The target is a cupin domain-containing protein from Nocardiaceae.

Target sequence: MHTISAHQLPIVLQDGEFELRMREEGDMIVNFVKMPAGANFVEPFSHLDGGRCQCPHYGYVLKGRIYTDSEAGRQTYNAGDVFYWAPGHVPGAIDDSEYVDFAPKAEFLELIDGVRKAMGG

Starting nanobody sequence: QVQLVESGGGLVQPGGSLRLSCAASGFTIFKYKMIWVRQAPGKGPEWIAYIRFGEAVIRDDSTKGRFTISRDNAKNTLYLQMTSLKPEDTALYYCARRSFLQTGSSYRGPGTQVTVSS

In silico complex, binder last:
Amino acid sequence: MHTISAHQLPIVLQDGEFELRMREEGDMIVNFVKMPAGANFVEPFSHLDGGRCQCPHYGYVLKGRIYTDSEAGRQTYNAGDVFYWAPGHVPGAIDDSEYVDFAPKAEFLELIDGVRKAMGG
Amino acid sequence: QVQLVESGGGLVQPGGSLRLSCAASGFTIFKYKMIWVRQAPGKGPEWIAYIRFGEAVIRDDSTKGRFTISRDNAKNTLYLQMTSLKPEDTALYYCARRSFLQTGSSYRGPGTQVTVSS
């Protein structure tokens, strides 16, 4: 039994004020995300199949307002919302936002490798 | 105000070395992907090296092993160390800041000329 606190974790991906901190927890990854207003994953996901993340996420919005785009359209999530992001999503932030999410470890690590390649270009 | 200013260019003989600097103000360079781009007369821009959080990578295969990108976070300055310079390296060299999650927030400097000639 233990706790995971964002401030104790190193930043593993950064782009300006965007920060990703993550911790492996069994077969899951716990992600703490700081996402500035107007940021989105369209470009980082451009090399994925269909340009969308296929990794399912469960999470909670700590601050601000975020969204996902999918074939079903855009859905918005406010601070205090618990969310589920089905495969086929592209996240973004409307306001300066912070959220925590939980994703399958193997799928998320593959996603992050692809994101690093896209950011490296 | 975001600003990038390059220096260190000049005339150098083939086989020589130069160290270019890019002084940044208005933002913290270690938080962004920083790149060096060159543009020779009559050609399009070629990005040649980049550095991001925790990494340094030479992108242009023709310069691999000859050019090294680095940064000094305390001085907020990006560097390009060039060695074994060739006439085909003659170009305007500039640094740029790029964001992948906030498209349209790219900035570049005016550049510094590098001329490799006998």

Every structure and binding effect described here comes from computation, and none has been measured.

What happens when the nanobody takes K31N/L101T, in CDR1 and CDR3?

Predicted affinity falls steeply, and the starting design is kept. In that design, binder K31 lies against target Q14 and G16, shares a backbone hydrogen bond with G16 and forms a salt bridge with E17. Binder L101 nestles among target D15, F18, F41 and P44, while its backbone hydrogen-bonds to D15 and N40. The variant cannot be placed reliably on the target, and either of the shorter, polar side chains could be responsible.

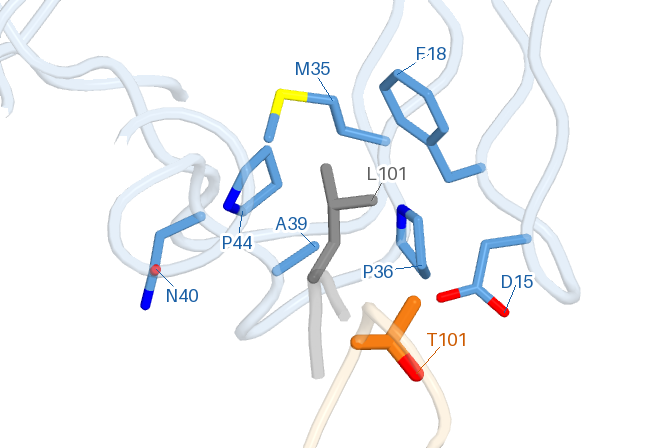
L101T, with the old side chain in gray, the new one in orange, and target residues including D15, F18 and P44 in blue. These views use one predicted model apiece and draw its polar contacts as dashes; the text goes by what most predictions agree on, which may be fewer bonds.

How does R59L/L101N fare?

This pair is expected to hurt badly, and it yields no dependable model of the complex. Binder R59, in CDR2, has no lasting contact with the target, so suspicion rests mainly on position 101. Asparagine there would put a polar amide beside the rings of target F18 and F41, a likely poor substitute for leucine.

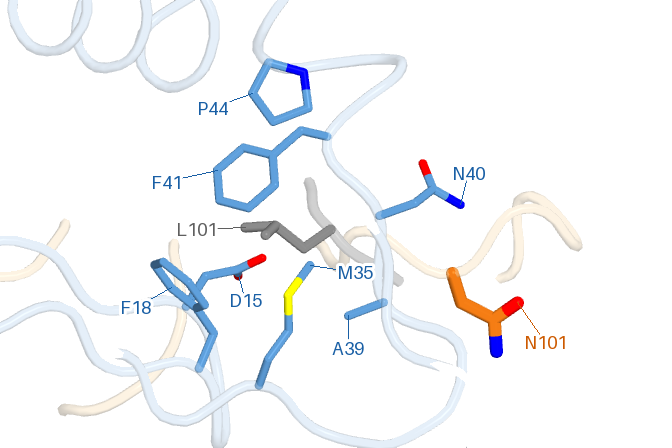
L101N laid onto the earlier design's pose, near target D15, F18, F41 and P44.

What about R98K/L101F, both in CDR3?

Predicted affinity stays about level, so the starting design remains the best design so far. Binder F101 keeps the leucine's contacts and also reaches target M119, while binder F100 gains a contact with target P44. However, the salt bridge from binder R98 to target E43 disappears, and K98 only grazes target D15. The site appears to accept a larger hydrophobic residue at 101, though a gain and a loss could be cancelling out.

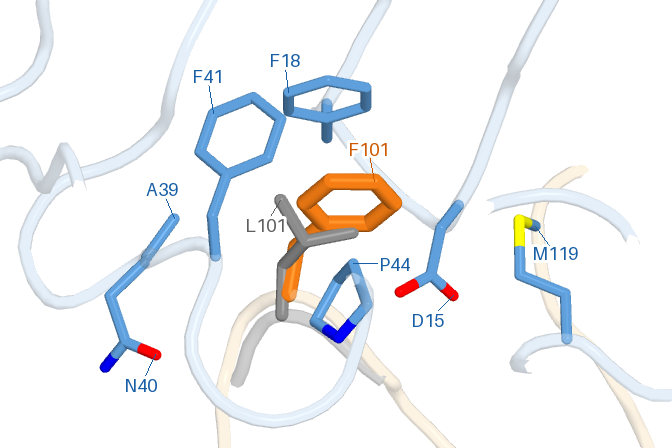
L101F among target residues including F18, F41, P44 and M119.

What does K31T do on its own?

It makes predicted affinity fall sharply, leaving the binding mode uncertain. Threonine is short and uncharged, so it cannot reproduce the lysine's salt bridge to target E17, and it probably covers less of target Q14 and G16. This single replacement shows how much the prediction depends on binder position 31.

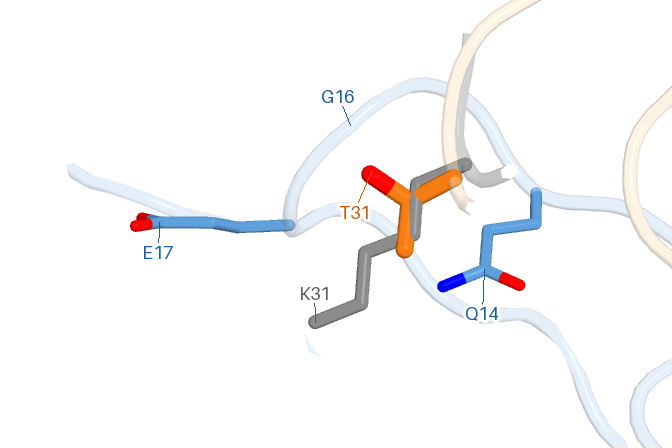
K31T beside target Q14, G16 and E17.

Does F100M, in CDR3, make a difference?

Predicted affinity hardly moves, and the replacement is not kept. Like phenylalanine, methionine rests against target E43 and M119, both in helices, and its backbone still hydrogen-bonds to target D15. A flexible hydrophobic chain seems able to stand in for the ring. The salt bridge between binder R98 and target E43 is lost here too, at no evident net cost.

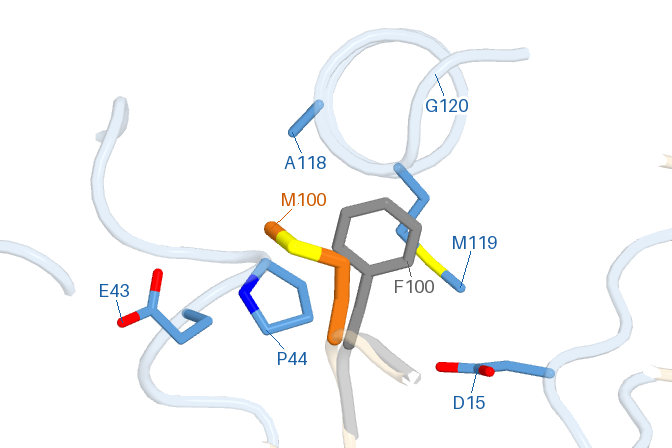
F100M with target residues including D15, E43 and M119.

Where does Y32S/L101M lead?

It is expected to hurt, and it is set aside. Binder Y32, in CDR1, leans on target G16, where the absence of a side chain lets a ring approach the backbone. Serine would offer much less surface, while methionine at 101 stays hydrophobic but changes shape. With no trustworthy placement of the variant, the loss cannot be assigned to either replacement.

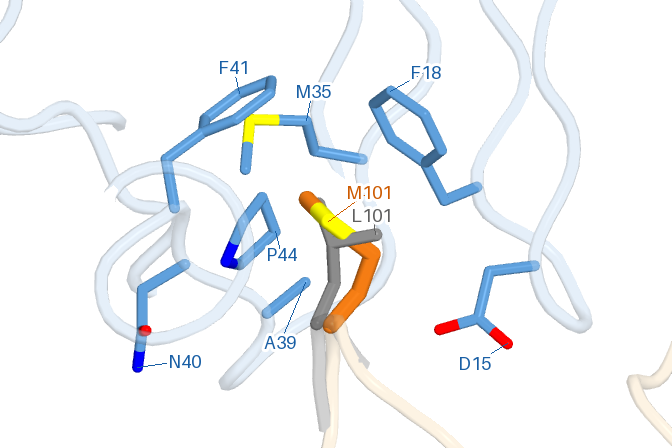
L101M near target D15, F18, M35 and F41.

What is the effect of T103P, further along CDR3?

Predicted affinity rises, making this the best design so far. Binder T103 only brushes target E43, and the proline has no persistent target contact, so contacts do not explain the gain. Proline restricts the backbone, and one possibility is that it steadies the neighboring binder residues 99 to 102 in a shape that suits the target.

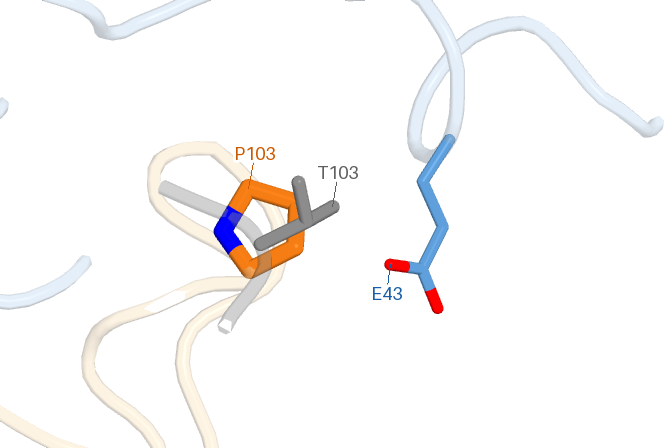
T103P near target E43.

With P103 carried forward, how does R98K/L101D compare?

A large fall in predicted affinity follows, and the complex can no longer be modelled with confidence. Binder R98 pairs with target E43, but lysine is tolerated there alongside L101F, which points toward the aspartate. It would put a negative charge where the leucine now meets target F18, F41, P44 and M119, close to the already negative target D15.

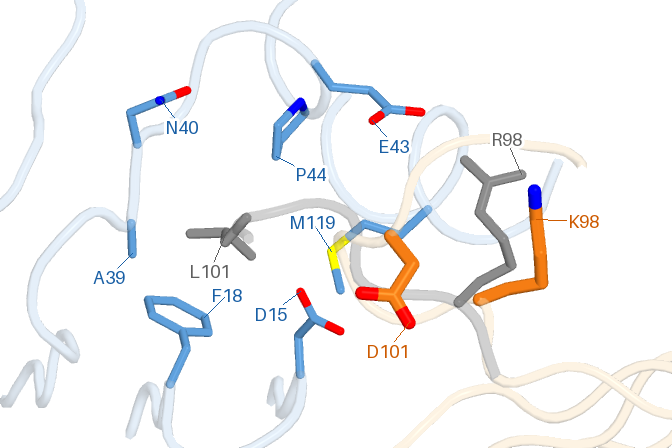
R98K/L101D laid onto the earlier design's pose, with target D15, F18, E43 and M119.

What if R98E reverses the charge at that position?

Predicted affinity is essentially unchanged, so arginine stays. The salt bridge to target E43 gives way to a faint contact with target D15, and binder K33 loses a hydrogen bond to the backbone of target G120. Meanwhile, binder F100 gains contacts with target P44 and A118, and binder Q102 hydrogen-bonds to the backbone of target A37. Either the bridge contributes little or these adjustments make up for it.

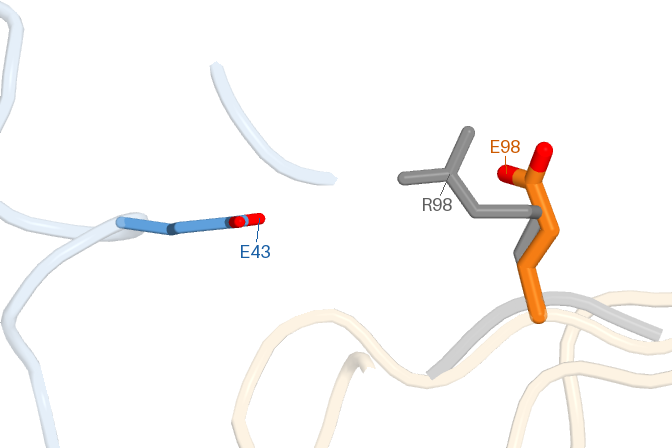
R98E next to target E43.

How does the design respond to L101K?

This replacement is expected to hurt severely, and no reliable bound arrangement emerges. Lysine might seem a partner for target D15, but the leucine's hydrogen bond to that residue comes from its backbone. Its side chain sits in largely hydrophobic surroundings, where burying a charged amine is probably costly.

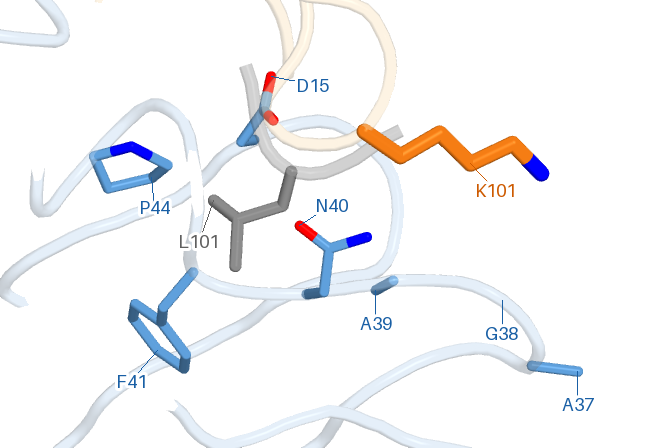
L101K laid onto the earlier design's pose, beside target D15, N40, F41 and P44.

What comes of R52T, in CDR2?

Predicted affinity holds steady, and the variant is not adopted. In the best design so far, binder R52 only skims target R116, M119 and G120. Threonine makes no regular target contact, while binder F100 picks up target P44. Removing the positive charge near target R116 thus brings no clear benefit in this variant.

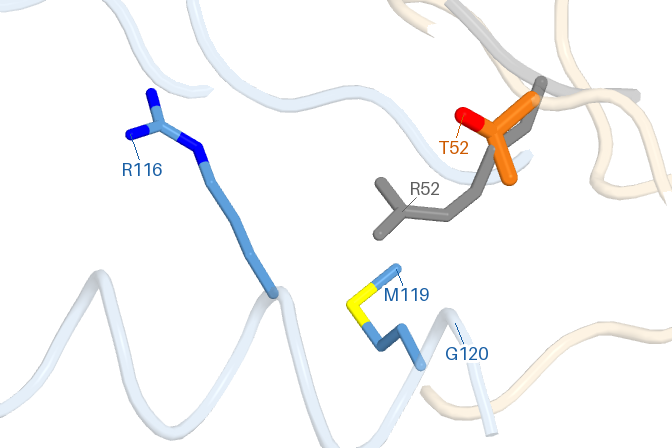
R52T with target R116, M119 and G120.

And R52N/G54D, in the same loop?

Together they are expected to help, and both are carried forward. Binder N52 gives up the arginine's light contacts, while D54 forms a salt bridge with target R116 where glycine had no steady contact. Binder K33 loses its hydrogen bond to the backbone of target M119. A more negative CDR2 plausibly suits target R116, although neither replacement is tested alone.

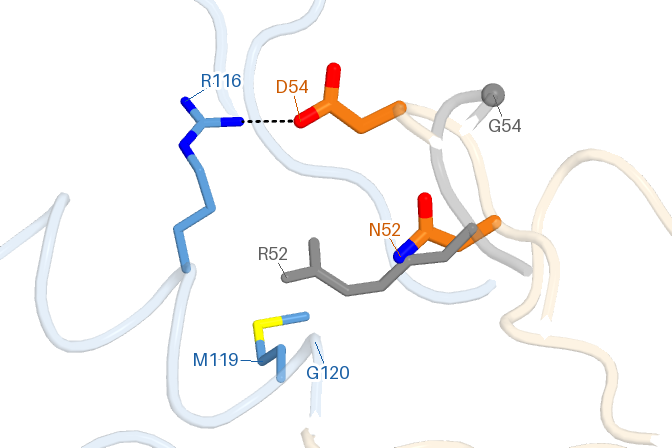
R52N/G54D near target R116, M119 and G120.

What do the adjacent replacements L101H/Q102Y bring?

Predicted affinity falls a long way. Binder H101 nonetheless keeps the leucine's contacts and adds a hydrogen bond to target D15, and binder K33 regains its bond to target M119. Binder Y102 still touches target P36 but lacks the glutamine's contact with target A39. Burying a polar histidine or fitting in a bulky tyrosine may cost more than the added bonds return.

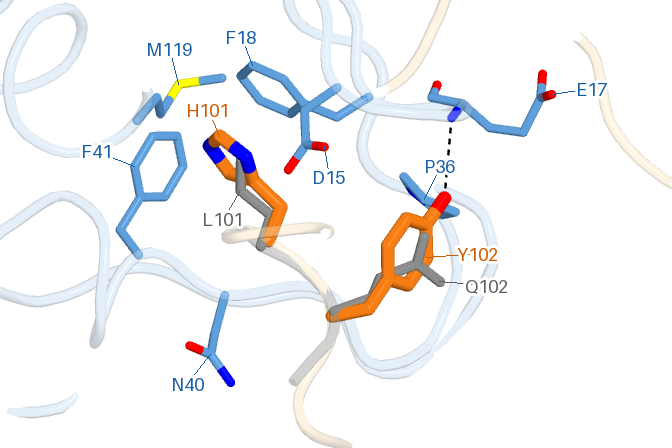
L101H/Q102Y among target residues including D15, F18, P36 and F41.

How does K31H turn out?

It is expected to hurt greatly. Histidine preserves the contacts with target Q14 and G16, including the backbone hydrogen bond, but the salt bridge to target E17 is gone. The bridge from binder D54 to target R116 also disappears. Histidine is shorter than lysine and mostly neutral, so this result, like K31T, suggests that position 31 needs a positive charge within reach of target E17.

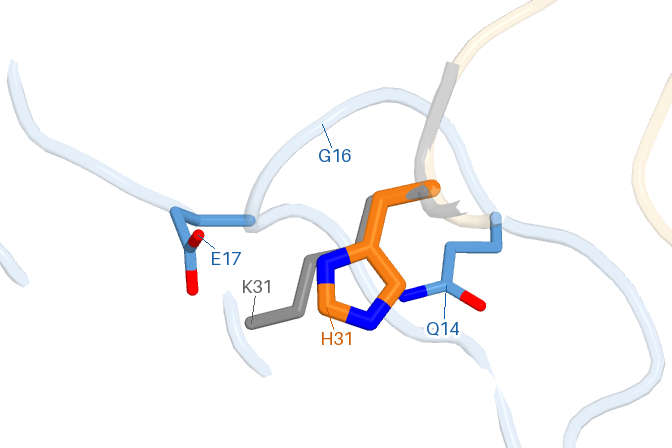
K31H alongside target Q14, G16 and E17.

What follows from Y32D/L101H?

Predicted affinity falls heavily, and the variant's position on the target is unresolved. Aspartate removes the ring that covers target G16 and would bring negative charge toward target D15 and E17. Histidine again makes binder position 101 more polar. Both variants containing H101 do poorly, but each carries another replacement, so the histidine's share is unknown.

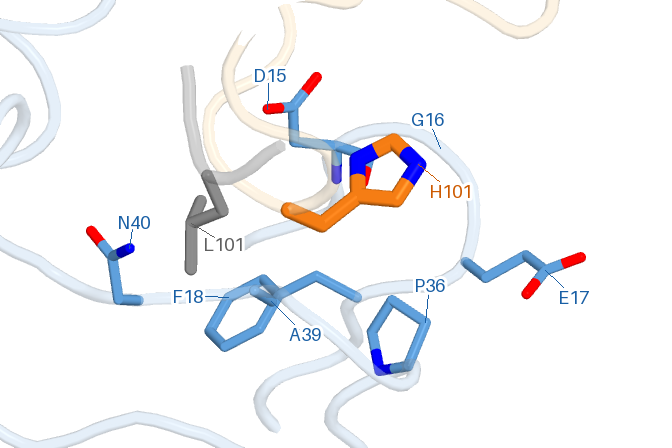
L101H near target D15, F18, P36 and N40.

Does V57I, in CDR2, change anything?

Predicted affinity rises, and I57 joins the best design so far. Neither valine nor the slightly larger isoleucine is in steady contact with the target, and the salt bridge from binder D54 to target R116 is lost. The contacts offer no explanation, though better packing within the nanobody is conceivable.

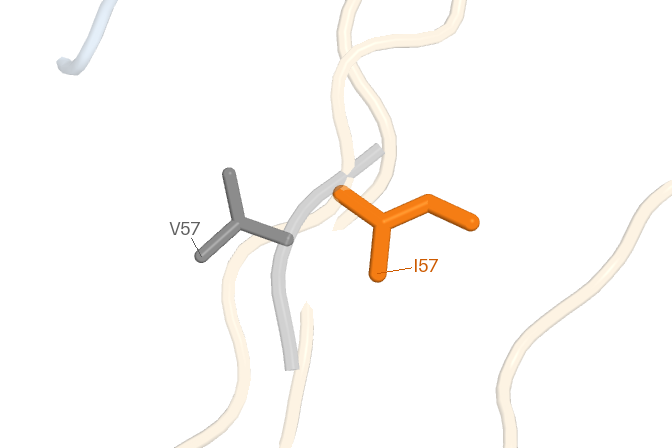
V57I, with no target residue close enough to be drawn.

What happens with K31Y/P103N?

The pair is expected to hurt a great deal, and it gives no credible bound structure. Tyrosine cannot supply the lysine's charge to target E17. Asparagine removes a proline that only lightly meets target E43 but may shape CDR3. The earlier single replacements at these positions suggest that both could contribute.

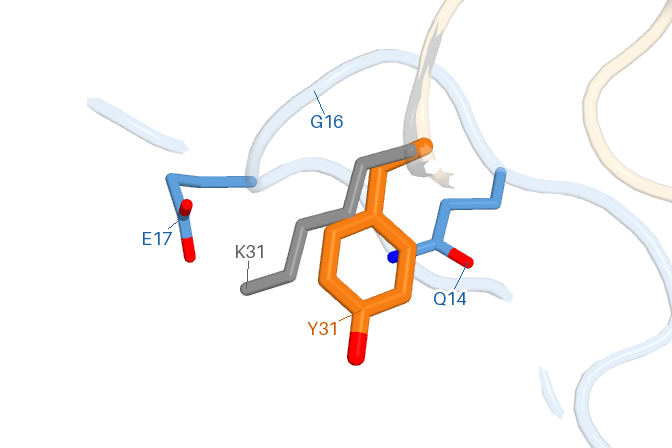
K31Y laid onto the earlier design's pose, with target Q14, G16 and E17.

How does F30S/E55G, in CDR1 and CDR2, perform?

Predicted affinity rises, and both replacements are kept. Binder F30 and E55 have no lasting target contacts, nor does G55, and S30 merely grazes target Q14. So little changes at the interface that the cause is unclear. A smaller residue beside binder K31 or a more flexible CDR2 might let the loops settle more comfortably.

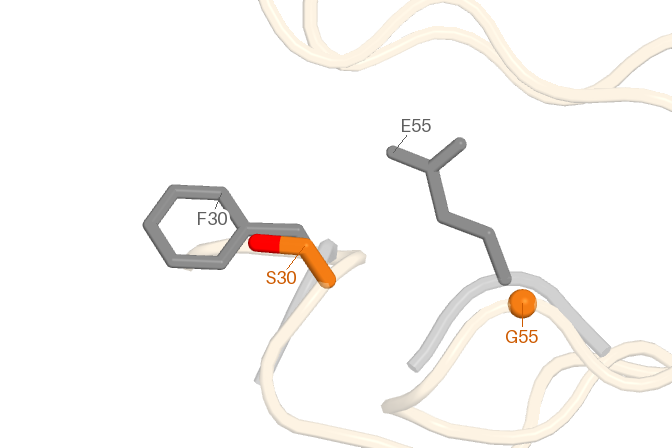
F30S/E55G, with no target residue near enough to appear.

Which design ranks highest overall?

It is the one carrying F30S/R52N/G54D/E55G/V57I/T103P. Its predicted affinity is far above that of the starting design, and its interface is modelled with confidence.

Final nanobody sequence: QVQLVESGGGLVQPGGSLRLSCAASGFTISKYKMIWVRQAPGKGPEWIAYINFDGAIIRDDSTKGRFTISRDNAKNTLYLQMTSLKPEDTALYYCARRSFLQPGSSYRGPGTQVTVSS

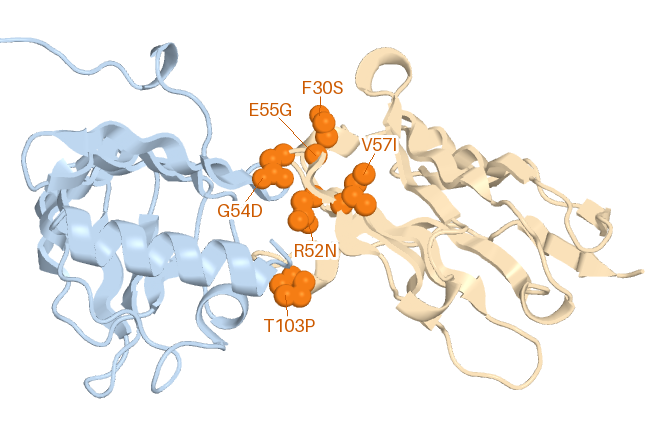
The whole final complex, with the target in pale blue, the binder in pale orange and the side chains that differ from the start as orange spheres.

What does this target want from a binder?

The predictions favor lysine at binder position 31, reaching target E17, and a hydrophobic residue at 101, set against target F18, F41, P44 and M119. Leucine serves well there, and phenylalanine is tolerated alongside R98K, whereas methionine appears only in an unfavorable pair. In the final model, binder S99 and the backbones of F100 and L101 hydrogen-bond to target D15. Around them, binder Y32 covers target G16, binder Q102 meets target P36, A37 and A39, binder F53 lies along the target strand from V12 to Q14, and binder Y50 touches target G120. Of these, Y50, F53 and S99 are never varied.

There is more freedom at binder positions 52 and 98, and position 100 accepts methionine. The predicted gains come at or beyond the rim of the interface, from proline at 103, isoleucine at 57, N52 with D54, and S30 with G55. The D54 salt bridge is absent from the final model, so it does not appear essential.

The predictions argue against giving up the positive charge at binder position 31 or placing polar or charged side chains at 101. They also counsel caution in replacing binder Y32 or Q102, though that evidence comes only from paired replacements.